Researcher: The binder covers a largely helical, acid-rich surface on a bacterial DUF559 domain-containing protein.

The target is MRQIIPYNPKLKELARQLRNQSTKSEIKLWQFLKGKQLKGYRFNRQKPLLNYIADFYCYELKLVIELNGYSHDFKDGQNRDFKKQQDLERAGLRVVRFTDNDVMDNIEGVVADLERIVNEIEESL

The starting nanobody is QVQLQESGGGLVQAGGSLRLSCAASGSLPRSYAMGWYRQAPGKQREFVAISGSFINNYAGSVKGRFTISRDNAKNTVYLQMNSLEPEDTAVYYCNVGQRRERYWGQGTQVTVSA

Where do they meet?

Modeller: Binder CDR2 lies against target F32, V111 and E115, while CDR3 reaches target N106 and E108. Numbering is sequential along each chain, not by an antibody scheme. Every structure and binding outcome here is a computer prediction, not a measurement.

Researcher: Does R102Q in CDR3 leave binding intact?

Modeller: No, it severely impairs predicted binding. Binder R102 forms a salt bridge with target E108, hydrogen-bonds to the D105 backbone and rests against N106. The mutant has no reliable pose, but losing a positive charge in this acidic patch is a plausible cause. The starting design remains the current lead.

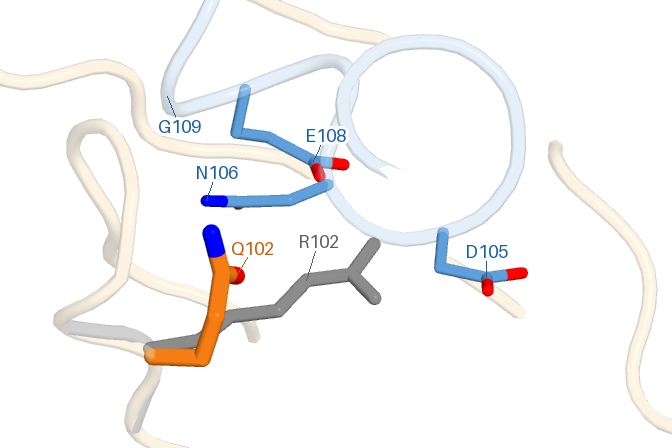
R102Q laid onto the earlier pose near target D105, N106, E108 and G109, with the old side chain gray, the new one orange and target residues blue. These views use one predicted model apiece and draw its polar contacts as dashes; the text follows the consensus of the predictions, so the two can differ.

Researcher: Is binding lost with R99F, also in CDR3?

Modeller: No, the prediction is a gain. Binder R99 has a salt bridge with target D113 and a backbone hydrogen bond to N106, but sits near the like-charged R116. Phenylalanine gives up both bonds and lies against D113. Relief from repulsion may contribute. This becomes the current lead.

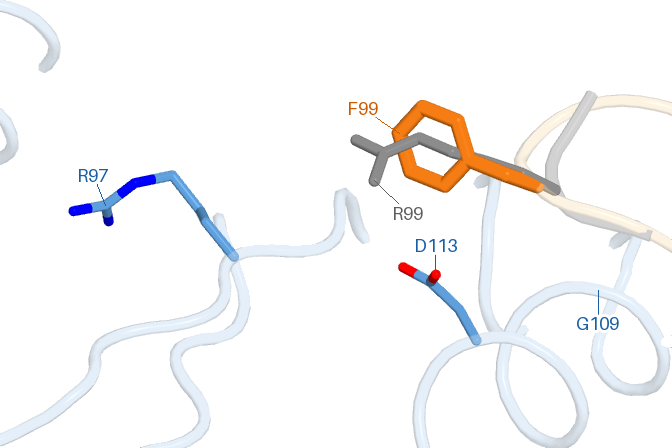
R99F with target R97, G109 and D113.

Researcher: What does S53E in CDR2 do to affinity?

Modeller: Nothing meaningful; predicted affinity holds steady. Glutamate keeps the backbone hydrogen bond to target E115 and adds one to N119, while binder S31 loses its bond to the target A112 backbone. The two may cancel, and S53 stays.

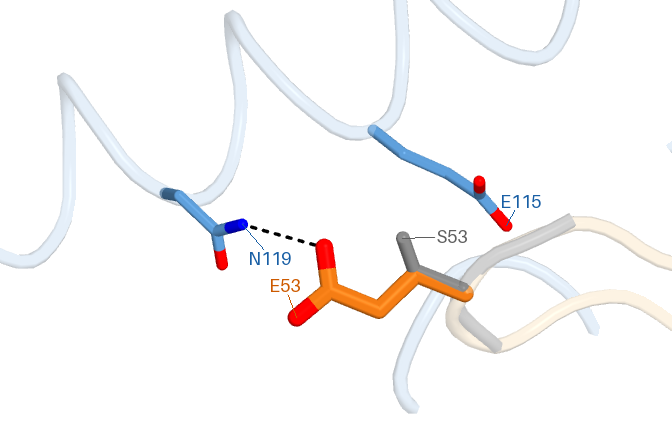
S53E with target E115 and N119.

Researcher: Does R102K leave binding intact?

Modeller: Yes, it is essentially untouched in the model. Lysine preserves the salt bridge with target E108, the bond to the D105 backbone and the contact with N106. Set beside glutamine, this suggests that charge matters more than arginine's particular shape. The current lead keeps R102.

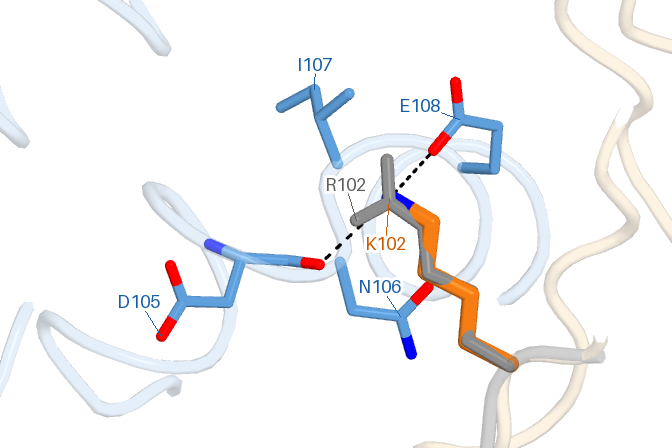
R102K with target D105, N106, I107 and E108.

Researcher: Is binding lost with S31T and Y32F together in CDR1?

Modeller: Yes, predicted binding declines. Threonine trades serine's hydrogen bond to the target A112 backbone for packing against A112, E115 and R116. Either ring at binder position 32 only grazes A112, and binder E101 loses a backbone bond to target N106. Neither mutation can be blamed alone, and both are dropped.

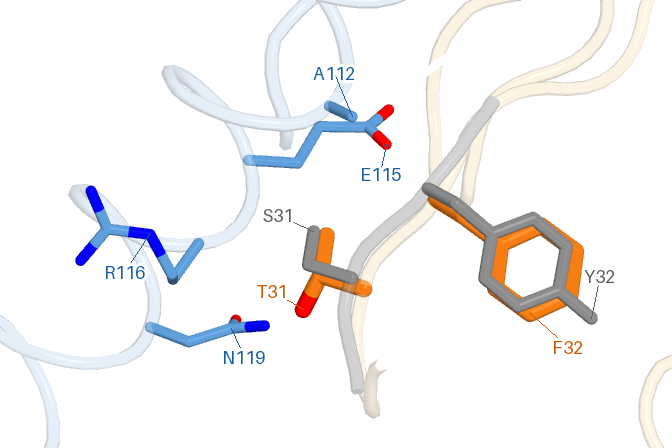
S31T and Y32F with target A112, E115, R116 and N119.

Researcher: What does N56T in CDR2 do to affinity?

Modeller: It raises the predicted affinity. Both asparagine and threonine merely brush target Q37, so the contacts don't explain the gain. The current lead now carries R99F and N56T.

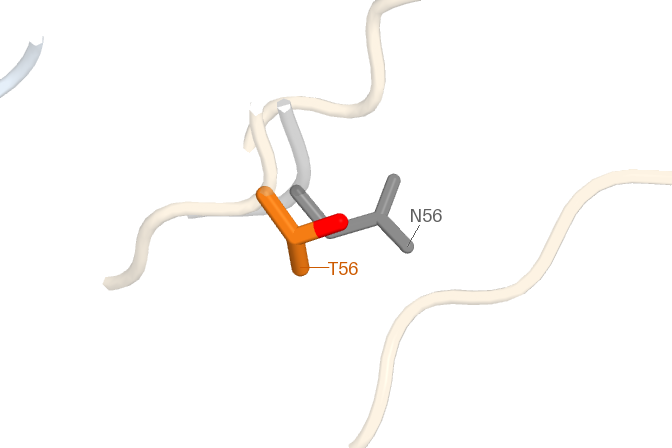
N56T, with no target residue close enough to be drawn.

Researcher: Does F54W in CDR2 leave binding intact?

Modeller: No, modelled binding falls sharply. Binder F54 lies against target K39, E115 and N119, with a backbone bond to E115. Tryptophan settles instead among F32, Q37, L38, V111, L114 and E115, and bonds to the V111 backbone. Binder positions 53 and 54 lose their backbone bonds to E115, though S53 forms another bond to it. Binder F47 leaves target F32, and binder S31 loses its bond to target A112. The larger ring seems to unseat its neighbours, so F54 stays.

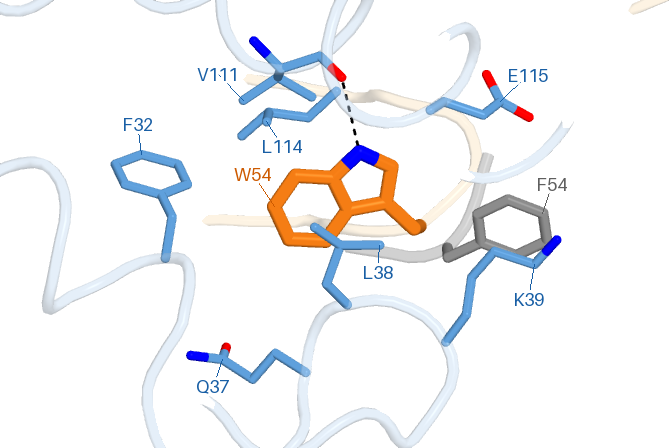
F54W with target F32, Q37, L38, K39, V111, L114 and E115.

Researcher: Is binding lost with I50Y, also in CDR2?

Modeller: Yes, the predicted loss is large. Binder I50 fits against target F32, E108 and V111. The tyrosine design has no dependable pose, so I can only infer that the ring fits this mostly hydrophobic spot poorly. I50 is kept.

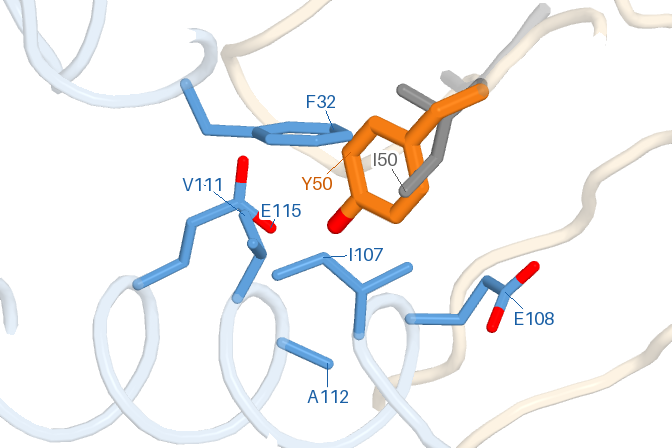
I50Y with target F32, I107, E108, V111, A112 and E115.

Researcher: What does R102K do to affinity now that T56 is present?

Modeller: Nothing meaningful is predicted. Lysine again holds target E108, N106 and the D105 backbone, giving up only some packing against D105. The current lead is unchanged.

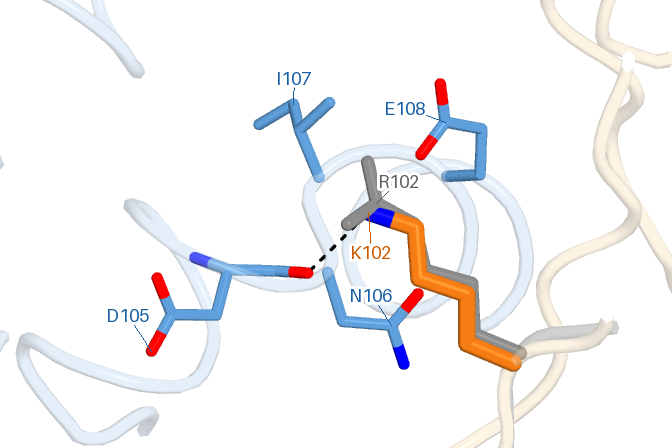
R102K with target D105, N106, I107 and E108.

Researcher: Does combining S53E with F99R leave binding intact?

Modeller: Yes, and it improves the predicted binding. Binder E53 adds a hydrogen bond to target N119, while binder S31 loses its bond to target A112. The restored R99 regains its backbone bond to target N106 and sits near R116 again, without the D113 salt bridge. Earlier, S53E was neutral and phenylalanine beat arginine, so these effects seem to depend on context, and neither mutation earns the credit alone. This becomes the current lead, with E53, T56 and R99.

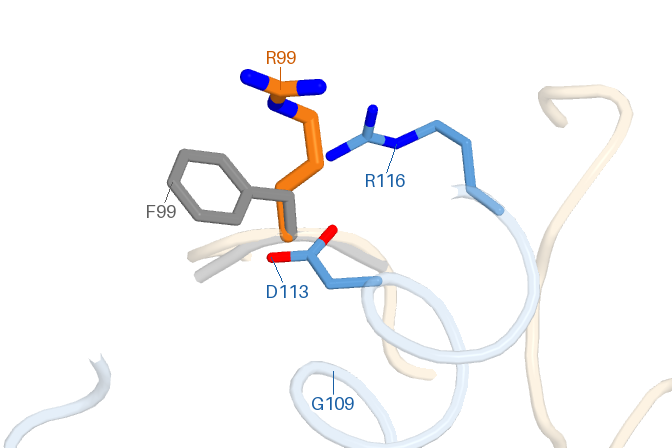
F99R with target G109, D113 and R116.

Researcher: Is binding lost with G35Y in CDR1?

Modeller: Yes, it drops steeply in the prediction. Binder G35 makes only glancing contact with target E108, and the mutant cannot be placed with confidence. Glycine probably leaves room for E108 that a tyrosine would fill. G35 stays.

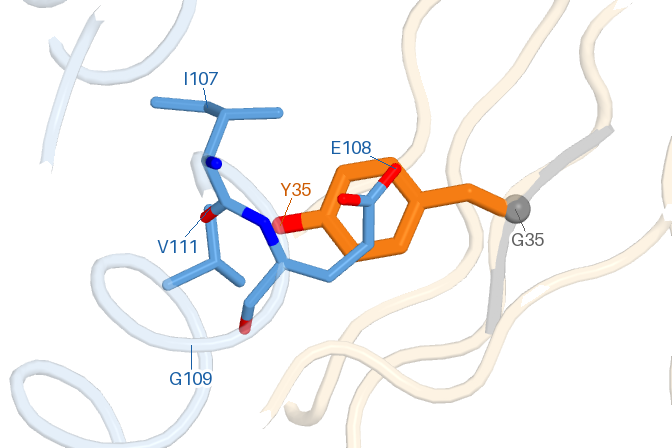
G35Y laid onto the earlier pose near target I107, E108, G109 and V111.

Researcher: What do F54V and T56L together do to affinity?

Modeller: They lower the computed affinity. Valine keeps target K39 and the backbone bond to E115, but no longer lies against E115 or N119. Leucine, like threonine, hardly reaches Q37. Binder F47 and I55 both lose target F32, and binder E53 comes near the like-charged target E115. The loss can't be apportioned between the mutations, and neither is kept.

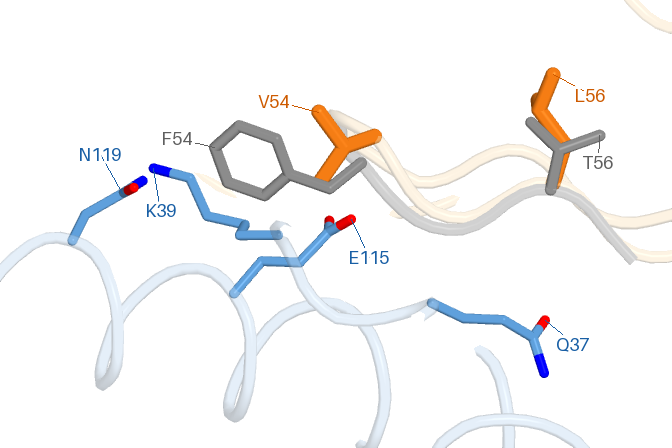
F54V and T56L with target Q37, K39, E115 and N119.

Researcher: Does F54Y leave binding intact?

Modeller: Yes, predicted binding is much the same. Tyrosine retains phenylalanine's contacts and adds hydrogen bonds to target K39 and N119. These bring no clear benefit, perhaps because they only replace bonds to water. The current lead keeps F54.

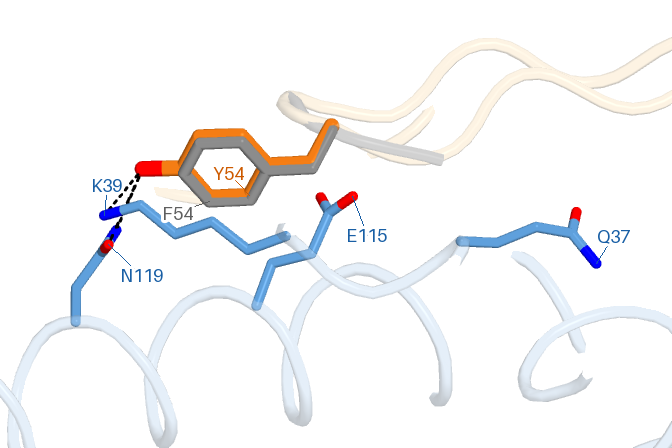
F54Y with target Q37, K39, E115 and N119.

Researcher: Is binding lost with N95Q in CDR3?

Modeller: Yes, it is expected to decline. Binder N95 hydrogen-bonds to target E108, whereas glutamine touches it without bonding. Binder A33 also loses contact with target V111. The extra methylene probably puts the amide out of position, so N95 stays.

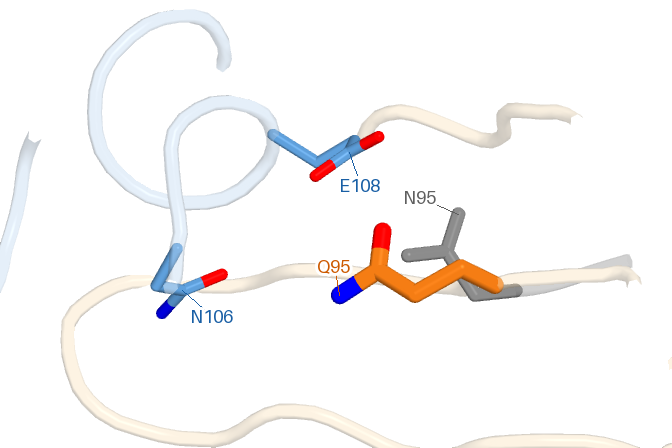
N95Q with target N106 and E108.

Researcher: What does S31A do to affinity?

Modeller: Predicted affinity holds steady. In the current lead, binder S31 has already lost its hydrogen bond and only skims target A112 and R116, as alanine does. The hydroxyl appears dispensable here, and the mutation is not carried forward.

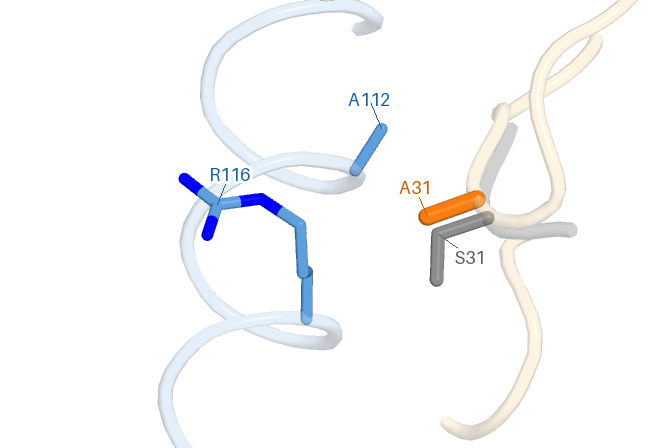
S31A with target A112 and R116.

Researcher: Do I50L and G52D together in CDR2 leave binding intact?

Modeller: No, they badly impair predicted binding, and no trustworthy pose emerges. Leucine may fit target F32, E108 and V111 less well than isoleucine. Aspartate may crowd V111 or repel E115, both just within reach of binder G52. Either could be responsible, and both are dropped.

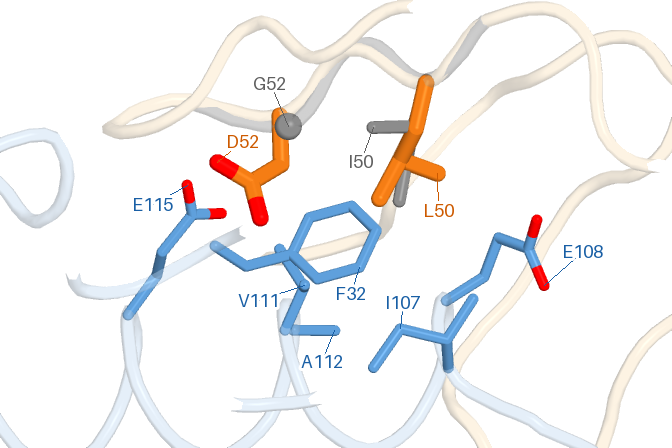
I50L and G52D laid onto the earlier pose near target F32, I107, E108, V111, A112 and E115.

Researcher: Is binding lost with F54L?

Modeller: Yes, predicted binding declines heavily. Leucine keeps its contacts with target K39 and E115 but misses N119. Binder E53 loses its bond to N119 too, and binder I55 leaves target F32, although binder E101 gains a backbone bond to target N106. Taken together, the variants at position 54 suggest a need for a single six-membered ring. F54 stays.

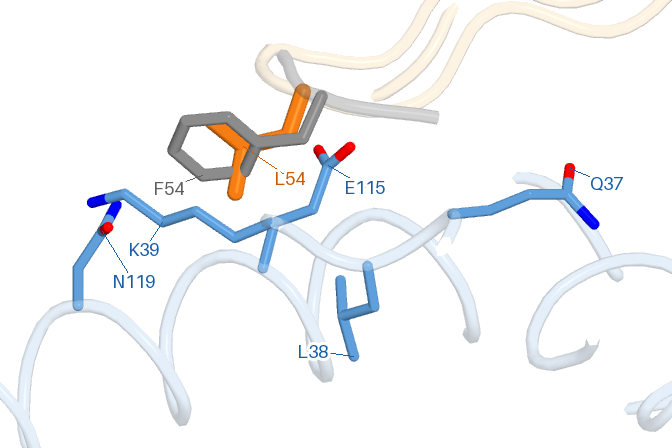
F54L with target Q37, L38, K39, E115 and N119.

Researcher: Which design is best overall?

Modeller: The one that differs from the start by S53E and N56T. Its predicted binding is far better than the starting design's, with moderate confidence in the interface.

Its sequence is QVQLQESGGGLVQAGGSLRLSCAASGSLPRSYAMGWYRQAPGKQREFVAISGEFITNYAGSVKGRFTISRDNAKNTVYLQMNSLEPEDTAVYYCNVGQRRERYWGQGTQVTVSA

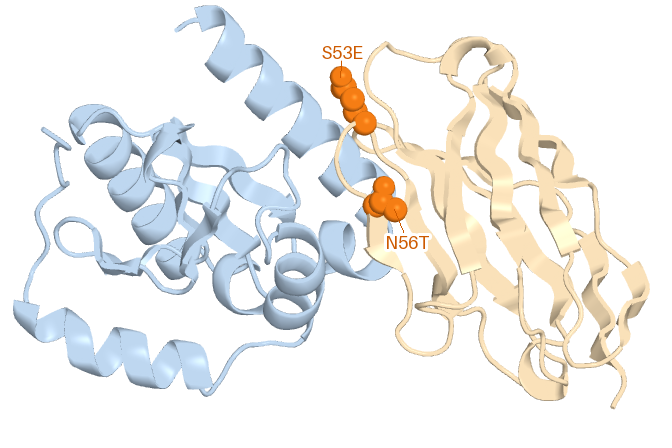
The final complex, with the target pale blue, the binder pale orange and the side chains that differ from the start as orange spheres.

Researcher: What does this target want from a binder?

Modeller: The predictions favor surrounding target E108 with an arginine or lysine at binder position 102, hydrogen bonds from N95 and framework Y37, and room left by G35. Binder F47, I50 and I55 supply hydrophobic cover for target F32, with the isoleucines also meeting V111, while binder N57 bonds to target Q31 and Q37.

They also favor the binder backbone at positions 53 to 55 bonding to target E115, with phenylalanine or tyrosine at 54 spanning target K39, E115 and N119. T56 is preferred to asparagine for unclear reasons, and the choices at 53 and 99 depend on context.

The changes to avoid are removing the charge at 102, lengthening N95, putting tyrosine at 35 or 50, and using tryptophan or an aliphatic side chain at 54.